# Side-chain changes in a nanobody modelled against CbpM

The target is the putative chaperone-modulator protein CbpM from Legionella geestiana.

Target sequence: MKDEQNTLTGEQYFSLTLTEVCGSFGVTNSVILEMVEEGIVNAGTGQASEWVFDAIAITRIRTALHLHRDLGVNWAGAALALELLEELRIMRRQMSNPG

Starting nanobody, numbered sequentially along the chain: DVQLVESGGGLVHPGGSLRLSCAASGRTSDDDTFGWFRQAPGKDREFVAAIFWSDGFTYYADSVQGRFTISRDNDKNSVYLQMNSLKPEDTAVYYCAAAGLYGPLQSVSDVDYWGRGTQVTVSS

Structure prediction before any mutation:
Amino acid sequence: MKDEQNTLTGEQYFSLTLTEVCGSFGVTNSVILEMVEEGIVNAGTGQASEWVFDAIAITRIRTALHLHRDLGVNWAGAALALELLEELRIMRRQMSNPG
Amino acid sequence: DVQLVESGGGLVHPGGSLRLSCAASGRTSDDDTFGWFRQAPGKDREFVAAIFWSDGFTYYADSVQGRFTISRDNDKNSVYLQMNSLKPEDTAVYYCAAAGLYGPLQSVSDVDYWGRGTQVTVSS
């Protein structure tokens, strides 16, 4: 990301703590920890109490929950599906914007 | 393909309220994320708010948190942005946006489909 477009200072981005994520999605800490272990979301370094989750992380968590709860996909399968969805989005954009 | 048509922009006094509408048509899916971006004069287009179509989960840019509310109407295939406590800094062209395949909405590069935009002006 260019520093001028997203300055390293002065801008605030949407983020949630682990506690806020759990409250927002109605899940336990252990569910989020499983997602981190499976590579569904990156939580950063340090203790779990210091983790923050941006919009990309929130989207991945929400999508994994949808796959798990509504389609019966286990967490490893959800991690694979997220990777494939990202590849598909990239391919679609390349086909739409071949420049 | 998805077509997005915004309406509801206008001139409003500081502290006032305005409600934007975005009608979606074409091939829409529960996998879609809808949202709003805005572009103020002389600035880059920036994220405002997003909603997952499937369950209505929402998230907001810090600058509008607590003042703006994004919502949906499944029957009308529409997304709304209720803007309260408007400030002159909210003056911008507001664009409806969508991302498919469970894509996030956070930056311009995330967006698959754009609306044409609607002008919001907050002036005393």

All structures are computed, and every gain or loss in binding is a model's prediction about the interface, not a measurement.

1. The binder changes F52S and P104W score about level with the starting design, which remains the running best. In CDR2, F52 packs against target T59 and R62, and serine trades that packing for a hydrogen bond to R62. In CDR3, tryptophan covers target I56 and T59 as proline does, while binder F57 gains contact with target F14. The changes may each be neutral or may offset one another.

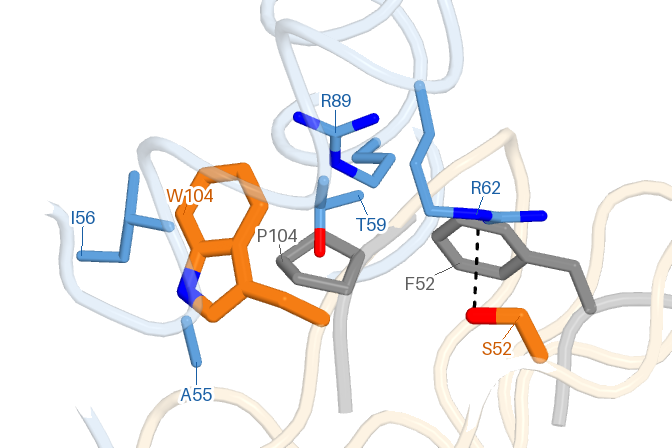
Binder changes P104W and F52S near target I56, T59 and R62, with old side chains gray, new ones orange and target residues blue. Only one of the repeated predictions is pictured each time, with dashes for its possible hydrogen bonds; some don't hold up in repeat predictions, and the text doesn't count them.

2. P104F with D112F scores far below the starting design. The model cannot place this variant reliably, so its contacts are unknown. Binder D112 in CDR3 normally forms a salt bridge with target R93, which phenylalanine cannot do. Since a large aromatic at 104 is tolerated in variant 1, the lost charge is the likelier cause.

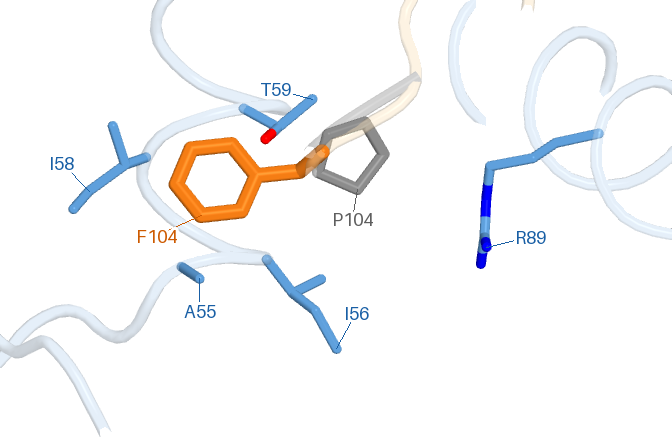
Binder change P104F near target I56, T59 and R89.

3. With D55S and Y102A, predicted affinity is higher, and the variant becomes the running best. Serine at binder 55 in CDR2 gives up a salt bridge to target R62 and finds no lasting partner. Alanine at 102 in CDR3 keeps the tyrosine's contact with target T63, and its backbone now hydrogen-bonds to target R62 and R89. The backbone of binder D31 also reaches R62, and binder F52 spreads onto target F25 and I58, while binder F57 leaves F25. Removing the bulky ring may let the loops settle closer, though either change could be responsible.

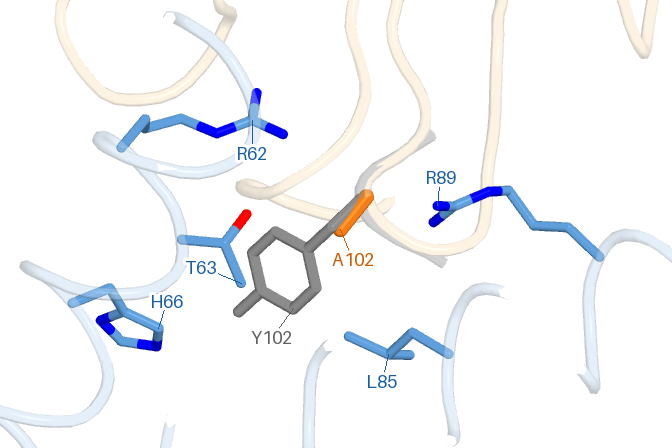
Binder change Y102A among target R62, T63, H66, L85 and R89.

4. The CDR2 pair T58A and Y59W comes out ahead in the prediction, and both changes are carried forward. Binder position 58 has no persistent contact with the target as either residue. At 59, tryptophan keeps the tyrosine's packing on target F14 and A55 and extends it to target I58. A broader ring plausibly covers this nonpolar patch better, although an indirect contribution from T58A cannot be excluded.

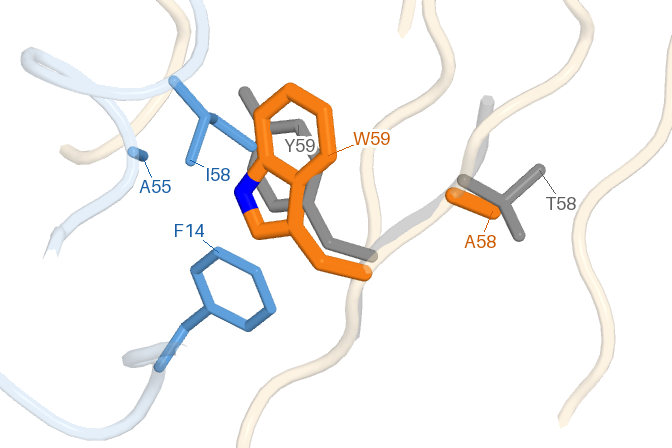
Binder changes Y59W and T58A beside target F14, A55 and I58.

5. P104A with Q106A, both in CDR3, is predicted to be very damaging. Alanine at 104 still touches target I56 and T59, but alanine at 106 loses the glutamine's hydrogen bond and packing at target A55 and meets I56 instead. The binder shifts, with its D31 and T33 finding target H66 and R62, respectively, while its L101 loses target L88 and R89. Proline restricts the backbone, so its removal may loosen the loop that positions L101.

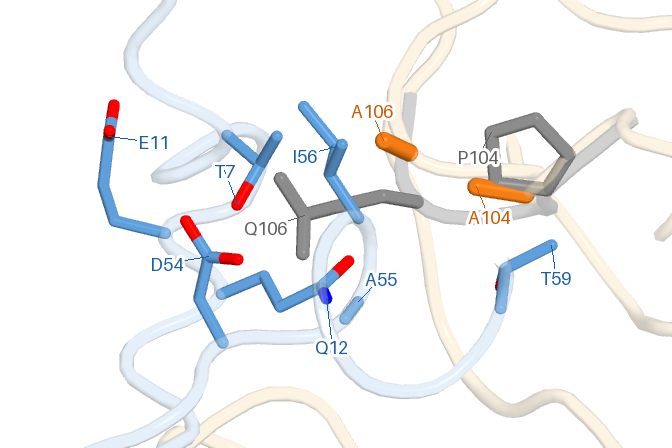
Binder changes Q106A and P104A near target D54, A55, I56 and T59.

6. For W59D with P104V, the predicted effect is strongly negative. No dependable binding geometry emerges. Aspartate puts a small charged group where binder W59 covers target F14, A55 and I58, a poor match for a nonpolar surface. Valine could still pack against target I56 and T59 but lacks proline's backbone constraint, so both changes are suspect.

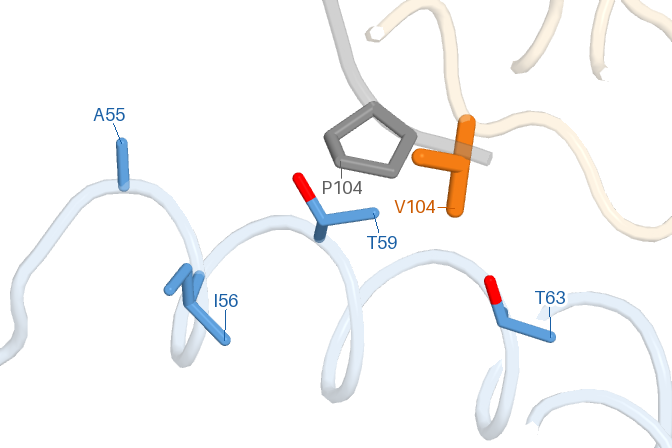
Binder change P104V near target A55, I56, T59 and T63.

7. W59F and A102T together score far below the running best. The binder's placement becomes uncertain. Phenylalanine stays aromatic but offers less surface than tryptophan to target F14, A55 and I58. Threonine adds a branched side chain where alanine lies against target T63. Either modest change might upset a close fit.

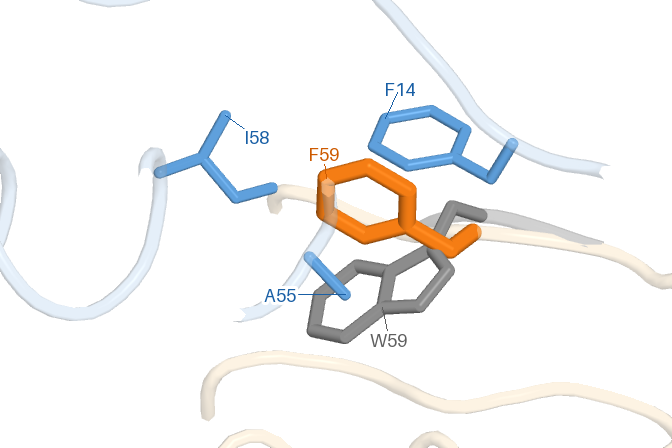
Binder change W59F, overlaid on the earlier design's pose, with target F14, A55 and I58.

8. Predicted affinity is much lower with D31G and Y113I. The model settles on no clear arrangement. In the running best, D31 in CDR1 bonds to target R62 through its backbone, and Y113 in CDR3 only grazes target R92. Glycine could keep the backbone bond, but it adds flexibility and removes a negative charge near an arginine. Isoleucine gives up both ring and hydroxyl, and the two effects cannot be separated.

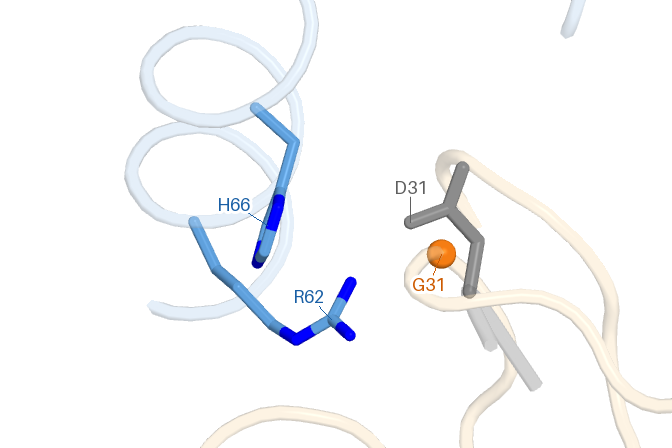
Binder change D31G near target R62 and H66.

9. D31T with W59H comes out far behind in the prediction. There is no trustworthy complex to inspect. Threonine removes the binder's charge near target R62, while histidine presents a smaller, more polar ring to target F14, A55 and I58. Both plausibly suit their surroundings less well than the residues they replace.

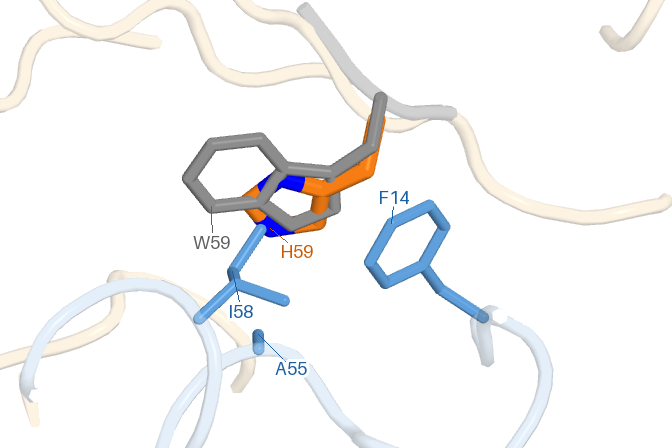
Binder change W59H, superposed on the earlier design's pose, with target F14, A55 and I58.

10. Restoring two starting residues, through W59Y and A102Y, scores far below the running best. Binder Y59 holds target F14 and A55 but loses I58. Binder Y102 packs on target R62, T63, H66 and L85 and hydrogen-bonds to H66, yet the backbone bond from binder D31 to R62 disappears. The tyrosine's wider reach may come at the cost of its neighbours' fit. The result suggests that W59, A102 or both contribute to the earlier gains.

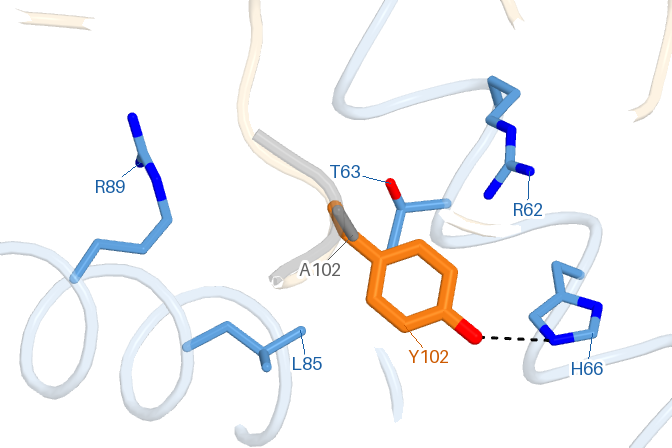
Binder change A102Y among target R62, T63, H66, L85 and R89.

11. The combination of D31L and Q106Y is predicted to be severely damaging. The model finds no convincing way to dock it. Leucine places a nonpolar group near the charged target R62. Tyrosine replaces a flexible glutamine, which bonds to the backbone of target A55, with a rigid ring that may not fit there.

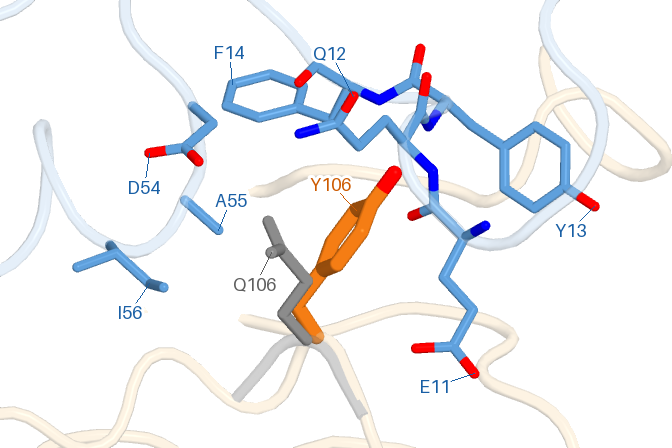
Binder change Q106Y, laid onto the earlier design's pose, near target Q12, F14, D54, A55 and I56.

12. With D32S and G103D, predicted affinity is far lower. The complex is poorly defined. Binder D32 in CDR1 only brushes target R62, as G103 in CDR3 does target T59 and R89, so such light contacts do not explain the loss. The loop may need glycine's small size or backbone freedom, or the charge at 32 may matter.

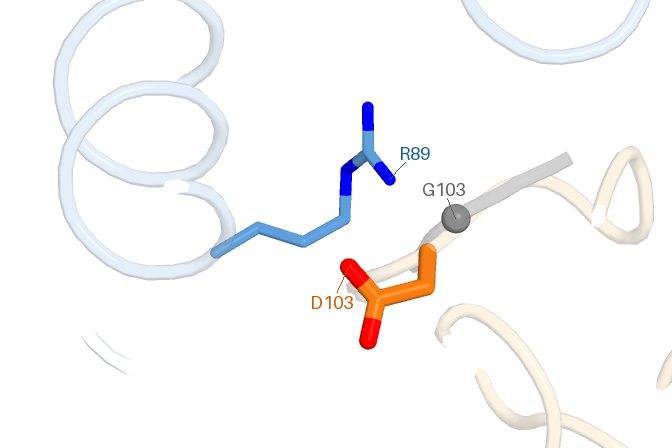
Binder change G103D near target R89.

13. S54A with S109L has a large negative predicted effect. The binder again has no well-defined position. Its S54 in CDR2 makes marginal contact with target R62, and its S109 in CDR3 with target R93. Both changes put nonpolar groups near arginines, but the contacts alone do not account for so steep a fall.

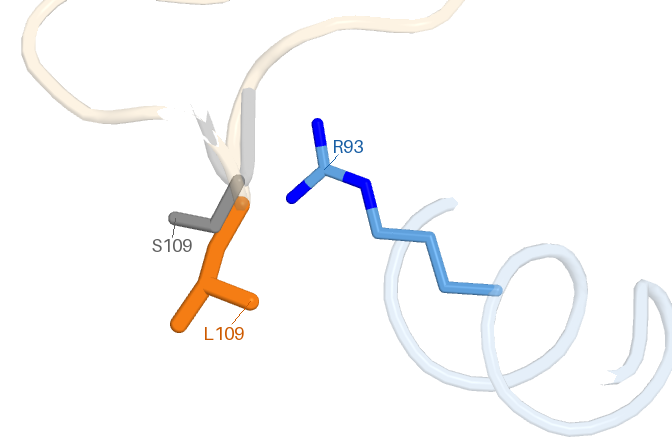
Binder change S109L near target R93.

14. F57I and L105R come out far behind the running best in the prediction. Their modelled contacts are too uncertain to read. F57 in CDR2 packs on target F14, S24 and I58, and branched isoleucine may not reproduce that flat contact. L105 in CDR3 only skims target A55, but arginine there would add positive charge against a binding site already rich in it.

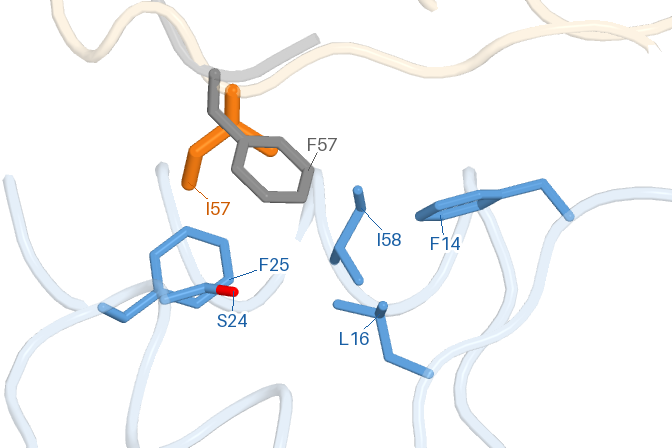
Binder change F57I, overlaid on the earlier design's pose, with target F14, L16, S24, F25 and I58.

15. W59Y with G103S scores far below the running best. No reliable pose is found. Tyrosine at binder 59 falls short of target I58 in earlier models, and serine adds a side chain where glycine lies near target T59 and R89. Since designs with Y59 can dock, G103S may be what unsettles the pose, although it is not tested alone.

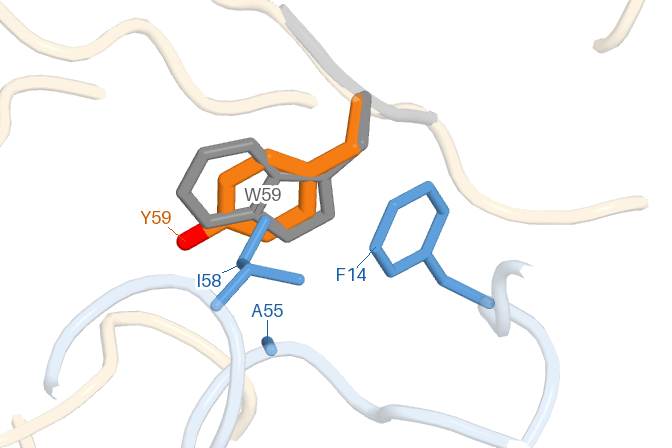
Binder change W59Y, superposed on the earlier design's pose, with target F14, A55 and I58.

16. T28I with Q106A is predicted to be advantageous, and the pair joins the running best. Position 28 in CDR1 makes no steady contact before or after. Alanine at 106 gives up the hydrogen bond to target A55 and only grazes that residue. Meanwhile, binder D31 gains a salt bridge to target R62, and both packs against and hydrogen-bonds to target H66. A subtle reseating may explain the gain, though neither change can claim it alone. Because Q106A also appears in variant 5, P104A now looks the likelier source of that loss.

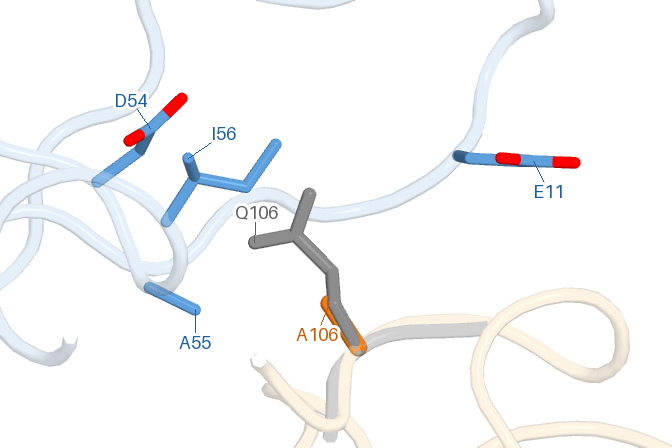
Binder change Q106A near target E11, D54, A55 and I56.

The best design overall is variant 16, which carries T28I, D55S, T58A, Y59W, Y102A and Q106A. It scores far above the starting nanobody, and its interface is predicted with confidence.

Final sequence: DVQLVESGGGLVHPGGSLRLSCAASGRISDDDTFGWFRQAPGKDREFVAAIFWSSGFAWYADSVQGRFTISRDNDKNSVYLQMNSLKPEDTAVYYCAAAGLAGPLASVSDVDYWGRGTQVTVSS

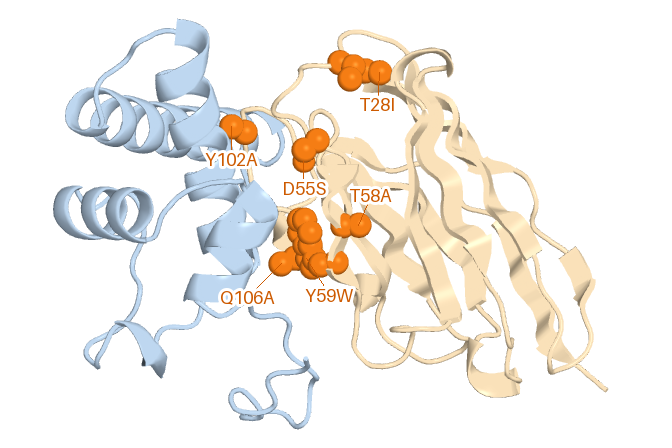
The final complex, with the target pale blue, the binder pale orange and side chains that differ from the start as orange spheres.

Because the changes come in pairs, preferences at single positions remain inferences. On the patch formed by target F14, S24, F25, A55 and I58, the predictions favor aromatic cover from binder F52, F57 and W59. Every variant that replaces W59 fares much worse, whereas F52S is tolerated alongside P104W.

Along CDR3, they favor L101 against target L88, R89 and R92, a small A102 against target T63, and glycine at 103. Proline at 104 suits target I56 and T59, with tryptophan the only substitute seen in a tolerated variant. Position 106 can be alanine and does not need its hydrogen bond.

The target's basic residues are best met by acidic and polar groups. Binder D31 engages target R62 and H66, and D112 pairs with target R92 and R93, supported by the backbone of binder D110 and by Y113. The salt bridge from binder 55 appears dispensable. The predictions argue against removing the charge at 31 or 112, shrinking the ring at 59, enlarging 102 or 103, and assuming that a residue with little contact is free to change.